An aspartate lies amid the hydrophobic side chains of a strand region on the target, the ATP synthase F1 delta/epsilon subunit N-terminal domain-containing protein from Candidatus Levybacteria. The binder is a nanobody of 126 residues. All structures and binding outcomes here come from computational prediction, not measurement.

Target: MKPKLNSRTISVVIKNKDGVVFEGDAKALTSINEKGIFDVLPLHENFVSVVRDFIRIHKANGTSQDIKIGEGVIKVIQNKVNVYVGFRA

Starting nanobody: QVQLVESGGGLVQAGGSLRLSCAASGRTSSIHSMGWFRQAPGKEREIVGAIMLERDFIYYADSVRGRVTISRDYAQNTVYLQMNSLKPEDTAVYYCAAVLAVDGRIYNFGSDIAYWGQGTQVTVSS

A model of the two together, with the target as the first chain:
């Protein structure tokens, strides 16, 4: 079973106080906030949330990359995803 | 509509194992994620773990990480929770839950739960 999909990707940048921790395209991003674990797919709507513990980048080639974090903020505008971490790191 | 039916709960001694099942039926092709919550007496319901069905990504809560495994049967639309090294603090009602894939792009296994099972009791004695 799949959600309705196309070949779209999200453009992800993750930064901490020292600079860029991750930059690249992905087909999805997964993290956790106060309401639970959430999944961000390619989209054109705005979304702002706290993130904590981890960010999982789901790459188009079927592989993934896990990034451990303390706490941060994710901001999604259209297909651009910016994450700012390091308030506790 | 989607129906979720849990099974496999029961009484077990500390250190033992149980396997819970959640069978999904109905319009199961619309499910984005499935997983498990638990609620102990006097406590808030908490996530145990969840699987995102398209990518087989699995999340485990820290309180159970290393002691539980979530798996699925693609043909039968069933998700399993294998629990090992059970402790008295694992005593709770365990609920299966599902989030639907709609025309959205943000799916939260918590605030976006569309269907809950009735729950199955797990009791771990000392």
């Amino acid at each position: 079973m799949k959600p309705k999909l196309n070949s779209r990707t999200i453009s992800v940048v993750i930064k901490n106080k020292d600079g860029v921790v991750f930059e690249g395209d992905a087909k999805a991003l997964t993290s956790i906030n106060e309401k639970g674990i959430f999944d961000v797919l390619p989209l054109h709507e705005n979304f702002v949330s706290v993130v904590r513990d981890f960010i999982r980048i789901h790459k188009a080639n079927g592989t993934s990359q896990d990034i451990k974090i303390g706490e941060g903020v994710i901001k999604v505008i259209q297909n651009k995803v910016n994450v700012y971490v390091g308030f506790r790191a | 509509q989607v129906q979720l039916v849990e099974s496999g709960g029961g009484l077990v001694q500390a250190g033992g194992s149980l396997r819970l099942s959640c069978a999904a039926s109905g319009r199961t092709s619309s499910i984005h994620s499935m997983g498990w919550f638990r609620q102990a007496p006097g406590k808030e319901r908490e996530i145990v773990g969840a699987i995102m069905l398209e990518r087989d990504f699995i999340y485990y809560a820290d309180s159970v990480r290393g002691r539980v495994t979530i798996s699925r049967d693609y043909a039968q639309n069933t998700v399993y929770l294998q629990m090992n090294s059970l402790k008295p603090e694992d005593t709770a009602v365990y609920y299966c839950a599902a989030v639907l894939a709609v025309d959205g792009r943000i799916y939260n296994f918590g605030s976006d739960i569309a269907y809950w099972g009735q729950g199955t009791q797990v009791t771990v004695s000392s």

Numbering runs sequentially along each chain, not by an antibody scheme. The aspartate is target Asp39, which the binder initially meets with His32 in CDR1, Arg55 in CDR2 and the backbone of Tyr107 in CDR3. Each round mutates the incumbent, the best design so far.

## Round 1: S30M, R105Y, I106Y

Binder Ser30 has no steady contact. Binder Arg105 forms a salt bridge with target Glu45, rests against Leu43 and bonds backbone to backbone with Leu41, while binder Ile106 packs against target Val40 and Phe47. In the modelled complex, the variant binds about as favorably as the incumbent, which stays.

Binder Met30 makes no lasting contact, Tyr105 trades the salt bridge for packing on target Leu41, and Tyr106 meets target Asn33, Phe38 and Phe47. CDR2 loses some contacts, so gains and losses may cancel.

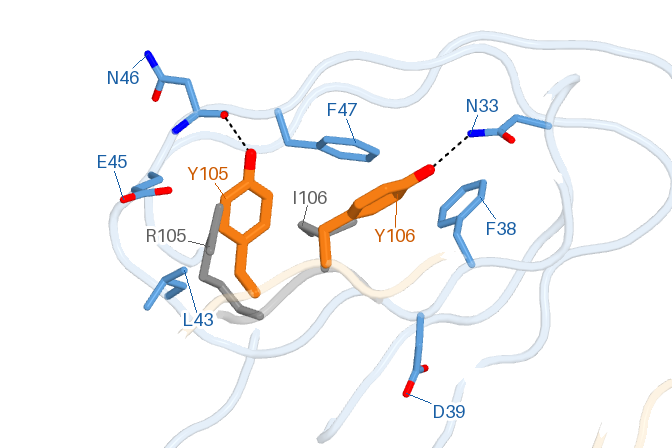
R105Y and I106Y near target Asn33, Phe38, Leu43, Glu45 and Phe47, with old side chains gray, new ones orange and target residues blue. Here and below, any dashes link polar atoms that lie close in one sampled model; the text counts only contacts that most of the models share.

## Round 2: S29A, F57Y, F109L

Binder Ser29 lacks stable contacts, Phe57 lies against target Thr30, Ile37, Phe54, Arg56 and His58, and Phe109 both packs and backbone-bonds with target Ile37. This variant is predicted to bind the target worse, and is dropped.

No reliable pose emerges. Two aromatic contacts change together, so neither can be singled out.

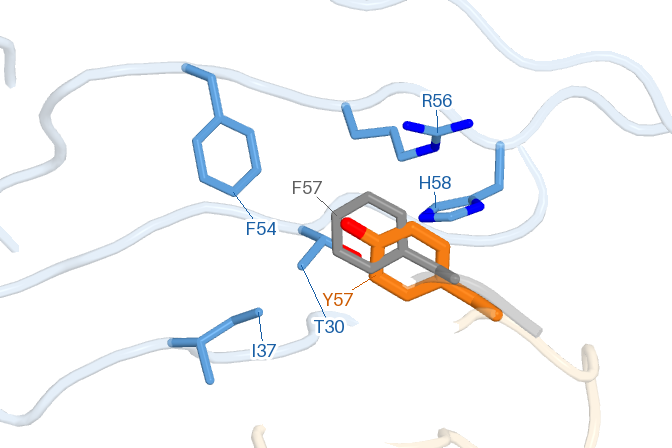
F57Y beside target Thr30, Ile37, Phe54, Arg56 and His58.

## Round 3: F57M

Binder Phe57, on that same patch, now changes alone. Under F57M, interaction with the target is predicted to be disfavored, and phenylalanine stays.

The variant's placement is uncertain. Methionine is hydrophobic but flexible, and probably cannot cover this broad surface as a flat ring does.

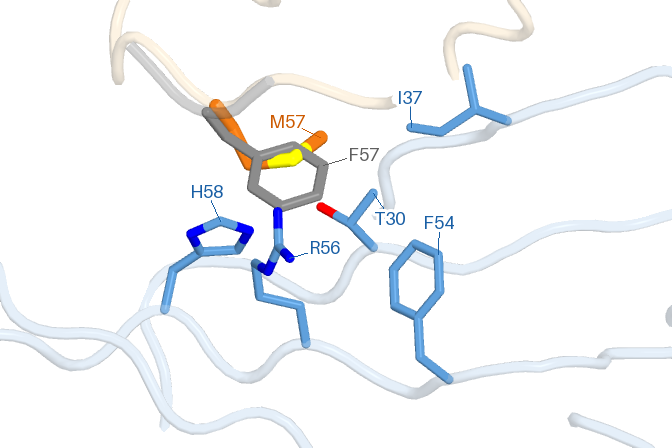
F57M with target Thr30, Ile37, Phe54, Arg56 and His58.

## Round 4: I106T

The mutation replaces binder Ile106, the partner of target Val40 and Phe47. In the computed complex, I106T binds less favorably than the incumbent and is discarded.

No dependable pose results. Threonine is smaller and more polar, and since tyrosine is tolerated in the round 1 combination, the position seems to need nonpolar bulk more than one exact shape.

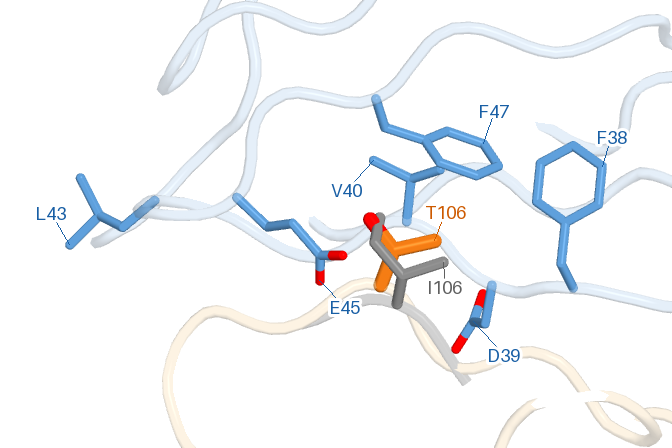
I106T among target Phe38, Val40, Leu43, Glu45 and Phe47.

## Round 5: S111K

Binder Ser111, in CDR3, sits against target Lys35. The S111K variant is expected to bind worse, so serine remains.

The model cannot place it with confidence. A long, positive side chain next to a target lysine plausibly brings repulsion and crowding.

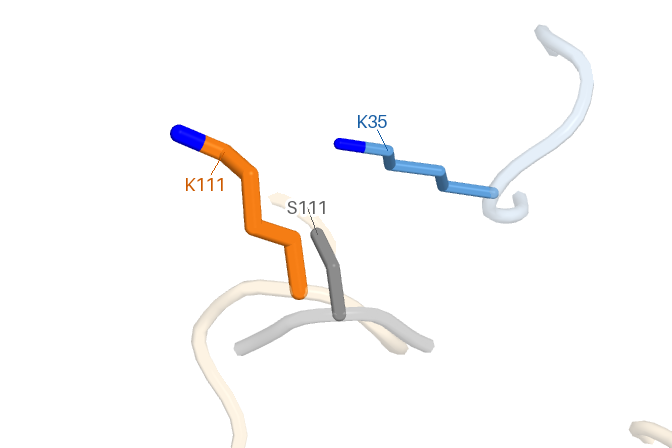
S111K next to target Lys35.

## Round 6: E54W

Binder Glu54, in CDR2, has no persistent target contact. With E54W, the predicted interaction is disfavored, and the incumbent stands.

The pose is unresolved, so contacts offer no explanation. Tryptophan may simply be too large for the space beside the target's N-terminal loop.

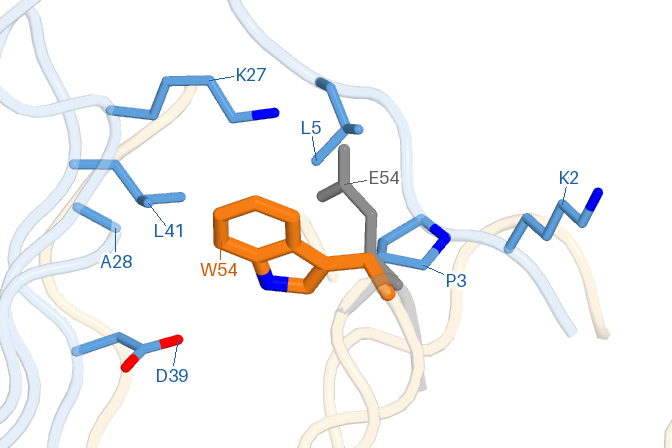
E54W near target Lys2, Pro3, Leu5, Lys27, Ala28 and Leu41.

## Round 7: L53P, Y59R, R105K

Binder Leu53 makes no steady contact, Tyr59 covers target Ile32, Ile37 and Phe54, and Arg105 pairs with target Glu45. In the modelled complex, the variant binds far less favorably than the incumbent and is set aside.

It has no trustworthy pose. Proline could distort CDR2, and arginine puts charge on a hydrophobic patch, but the three effects cannot be separated.

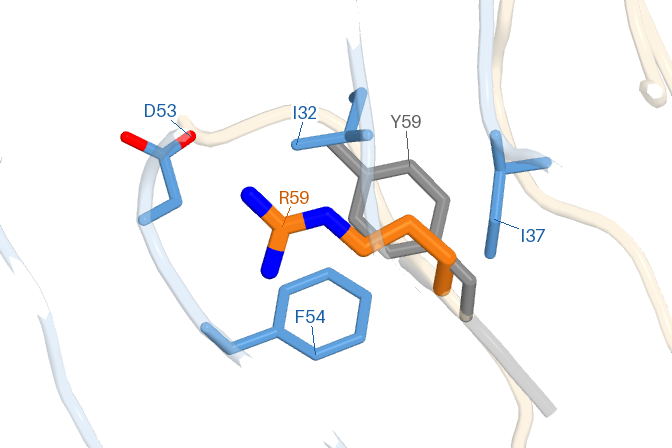
Y59R, superposed on the earlier design's pose, with target Ile32, Ile37, Asp53 and Phe54.

## Round 8: L53V

Binder Leu53, which has no lasting hold on the target, changes alone. The variant is predicted to bind worse, and is not kept.

Its pose is uncertain, and no lost contact accounts for the result. A shorter, beta-branched residue may support the CDR2 loop less well.

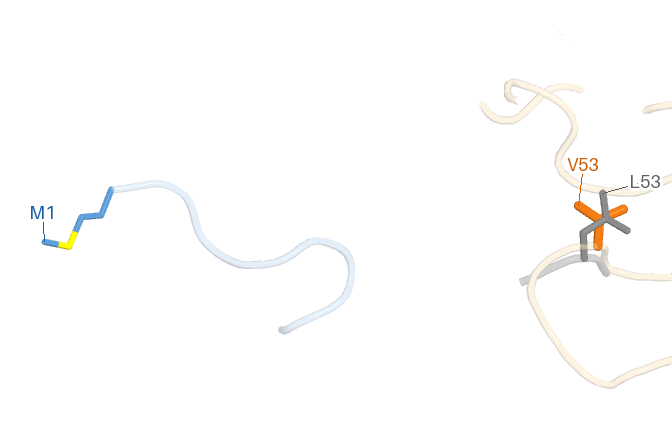
L53V near target Met1.

## Round 9: R55H

Binder Arg55 forms a salt bridge with target Asp39, and both hydrogen-bonds and packs with target His58. Under R55H, interaction with the target is predicted to be favored, and the variant becomes the incumbent.

Binder His55 hydrogen-bonds to target Thr30, Asp39 and His58 and packs against the last two, although binder Met52 lets go of Thr30. A compact ring that can donate and accept hydrogen bonds apparently suits this polar cluster better than a long charged chain.

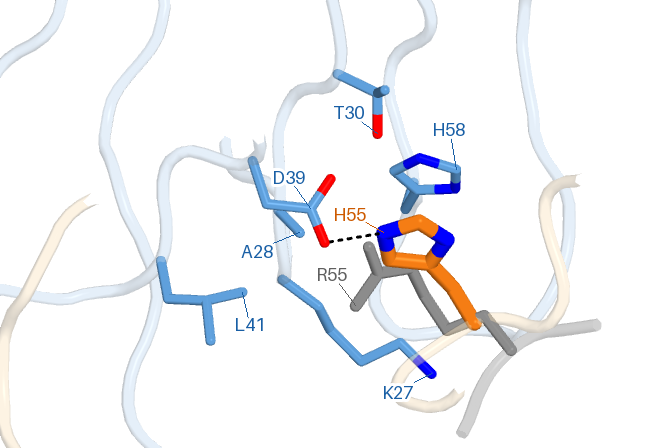
R55H with target Thr30, Asp39, Leu41 and His58.

## Round 10: Y59N

Binder Tyr59 rests on target Ile32, Ile37 and Phe54. In the computed complex, Y59N binds far less favorably than the incumbent and is rejected.

No credible pose is found. Small, polar asparagine probably leaves the hydrophobic patch uncovered, a reading that also fits the arginine in round 7.

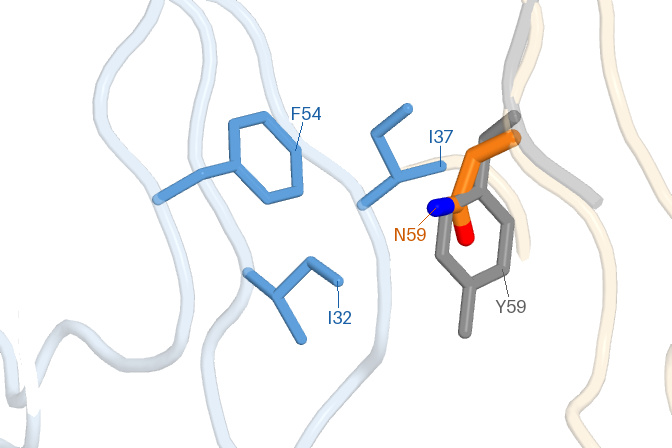
Y59N facing target Ile32, Ile37 and Phe54.

## Round 11: T28Y, L53D, Y107R

Binder Thr28 and Leu53 lack steady contacts, while Tyr107 packs on target Leu41 and shares a backbone hydrogen bond with Asp39. The expected result is far worse binding, and the incumbent is retained.

The complex is too uncertain to read. Two charges replace largely nonpolar side chains, which could disturb either loop, but no single mutation can be blamed.

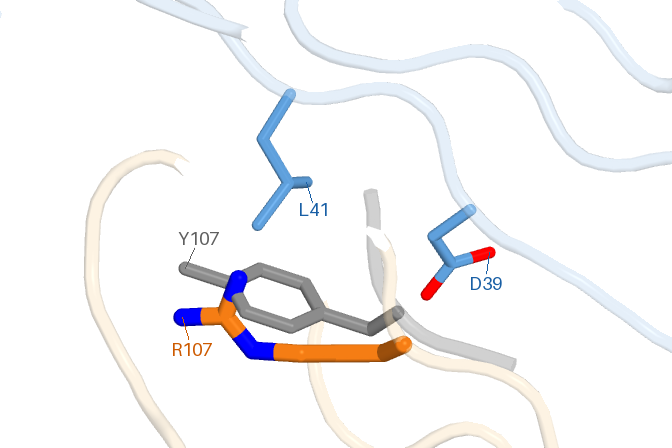
Y107R beside target Asp39 and Leu41.

## Round 12: D56E

Binder Asp56, in CDR2, has no consistent target partner. With D56E, the predicted interaction is essentially unaffected, and aspartate stays.

Glutamate finds no partner either. The charge is preserved, and the extra length seems to add nothing.

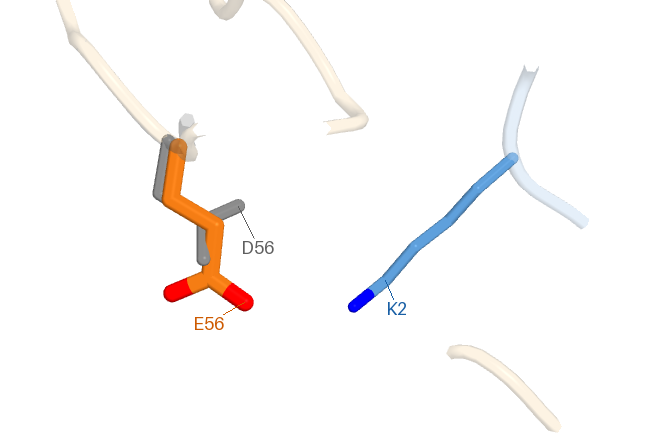
D56E near target Lys2.

## Round 13: I31L

Binder Ile31, in CDR1, makes no stable contact. In the modelled complex, I31L binds about as favorably as the incumbent and is not carried forward.

Leucine likewise stays clear of the target. Binder Ile106 loses a contact with target Leu43, evidently at little cost.

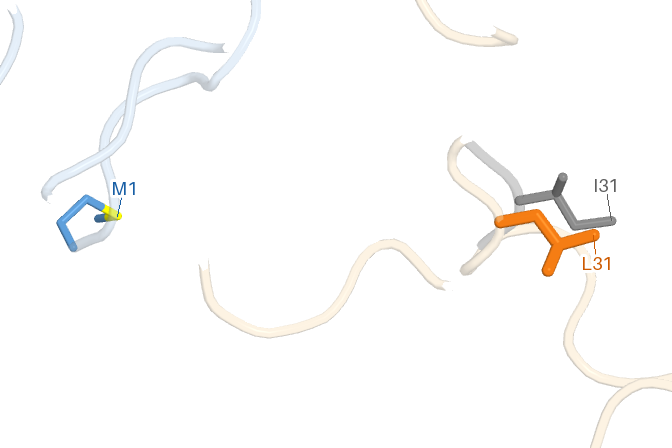
I31L near target Met1.

## Round 14: Y107P

Binder Tyr107 holds target Asp39 through its backbone and packs against Leu41. The Y107P variant is predicted to bind far better, and takes over as the incumbent with His55 retained.

Binder Pro107 keeps the backbone bond and now packs on Asp39 itself. Its neighbors rearrange: binder Gly104 bonds backbone to backbone with target Glu45, the backbone of Arg105 bonds to target His44, and Ile106 leaves target Val40 and Leu43 and gains His44. Proline restricts the backbone and probably holds CDR3 in a shape that matches this target loop.

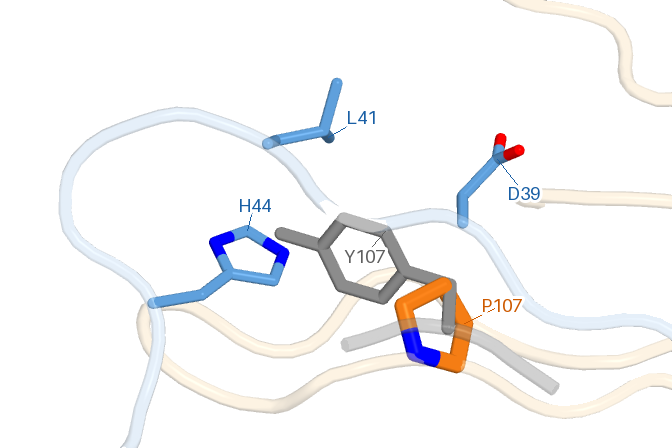
Y107P with target Asp39, Leu41 and His44.

## Round 15: L53F, E54L, R105K

Binder Leu53 and Glu54 have no steady contacts, and Arg105 bonds through its backbone to target His44. Under these mutations, interaction is predicted to be favored, and all three join the incumbent.

Binder Leu54 packs against target Pro3, Leu5 and Leu41, Phe53 only grazes Pro3, and Lys105 forms a salt bridge with target Glu45. Binder His55 also gains hydrogen bonding to target His58. Leucine may fit where tryptophan does not, though no mutation is isolated. R105K also appears in round 7, so its presence alone guarantees no predicted gain.

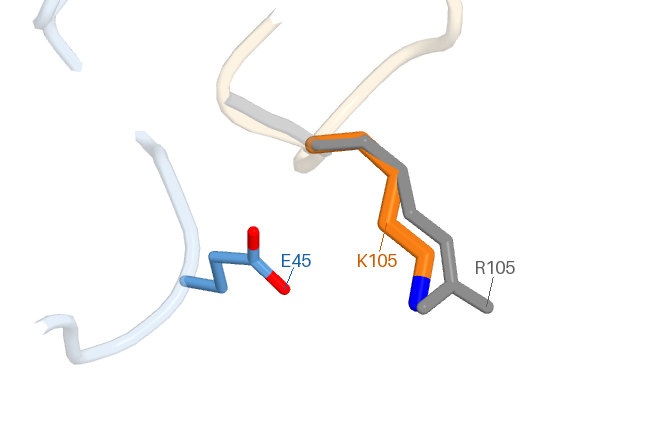
R105K beside target Glu45.

## Round 16: L54Y, H55E, I106S

Binder Leu54 occupies the patch at target Pro3, Leu5 and Leu41, and His55 links target Thr30, Asp39 and His58. Binder Ile106 now packs on target Phe38, His44, Glu45 and Phe47. In the computed complex, the variant binds far less favorably than the incumbent and is dropped.

Binder Tyr54 shifts toward target Lys27 and Ala28, and Glu55 keeps the Thr30 bond but brings a negative charge close to Asp39. Binder Ser106 hydrogen-bonds to target His44 and the Asp39 backbone but loses both phenylalanines, while Pro107 stops packing on Asp39. Repulsion and lost hydrophobic contact are both plausible causes, in unknown shares.

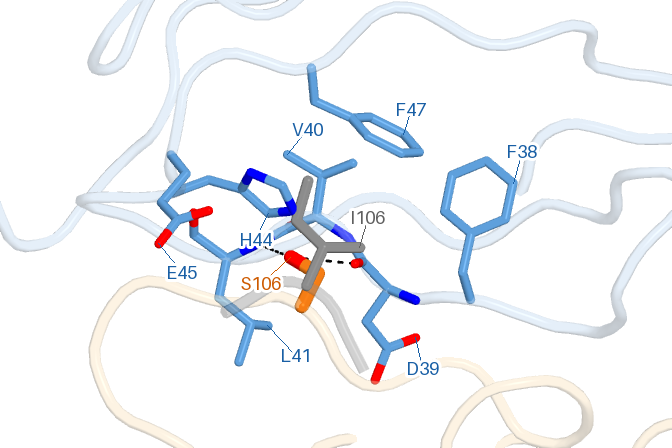
I106S among target Phe38, Asp39, His44, Glu45 and Phe47.

## Round 17: N108I

Binder Asn108 hydrogen-bonds to target Asn33 and nestles against Lys35, Gly36 and Phe38. The N108I variant is predicted to bind far worse, and asparagine is kept.

Binder Ile108 has no steady contact, and the losses spread: binder His32 no longer packs on target Asp39, Pro107 loses its backbone bond there, and Ile106 leaves target Glu45. The amide probably anchors CDR3 in a way that a branched hydrocarbon cannot.

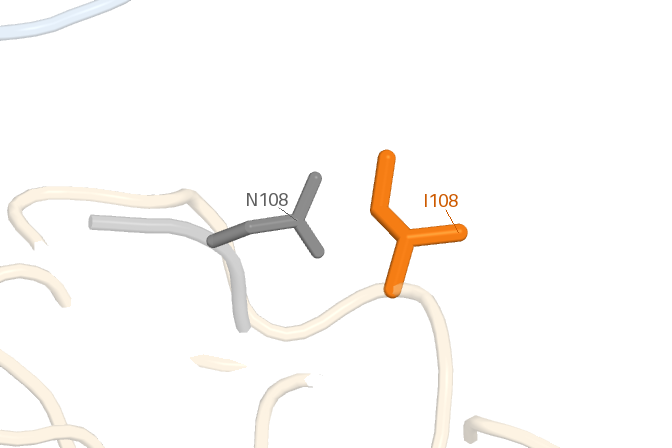
N108I with the old binder superposed on the new pose and no target residues drawn.

## The final design

The best design overall is the round 15 variant, carrying L53F, E54L, R55H, R105K and Y107P. It has a confidently modelled interface and is predicted to bind far better than the starting nanobody.

Final nanobody: QVQLVESGGGLVQAGGSLRLSCAASGRTSSIHSMGWFRQAPGKEREIVGAIMFLHDFIYYADSVRGRVTISRDYAQNTVYLQMNSLKPEDTAVYYCAAVLAVDGKIPNFGSDIAYWGQGTQVTVSS

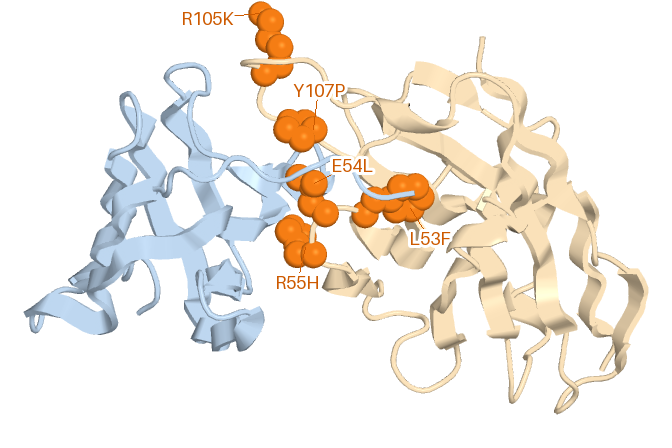
The whole final complex, with the target pale blue, the binder pale orange and side chains that differ from the start as orange spheres.

## What the target wants

The predictions favor a binder that surrounds target Asp39 with hydrogen bonds, here from His32, His55 and the backbone of Pro107. Histidine at binder position 55 also reaches target Thr30 and His58, and proline at 107 gives the clearest predicted gain from a single mutation.

In CDR3, they favor nonpolar bulk at 106 against target Phe38 and Phe47, asparagine at 108 for target Asn33, and a small residue at 111 beside target Lys35. Backbone bonds from binder 104, 109 and 111 to target Glu45, Ile37 and Lys35 complete the grip. Lys105 pairs with target Glu45, though its separate value is unknown.

In CDR2, they favor the aromatic Phe57 and Tyr59 over the surface around target Ile37 and Phe54. More tentatively, they favor a medium-sized aliphatic residue at 54 against target Pro3, Leu5 and Leu41. Conservative changes at binder 31 and 56 make little predicted difference, although Asp56 pairs with target Lys2 in the final model.

The predictions argue against small polar residues at binder 59 or 106, methionine at 57, tryptophan at 54, isoleucine at 108 and lysine at 111, and probably against an acid facing target Asp39. They also disfavor valine at 53, showing that a position with little target contact is not necessarily free to change.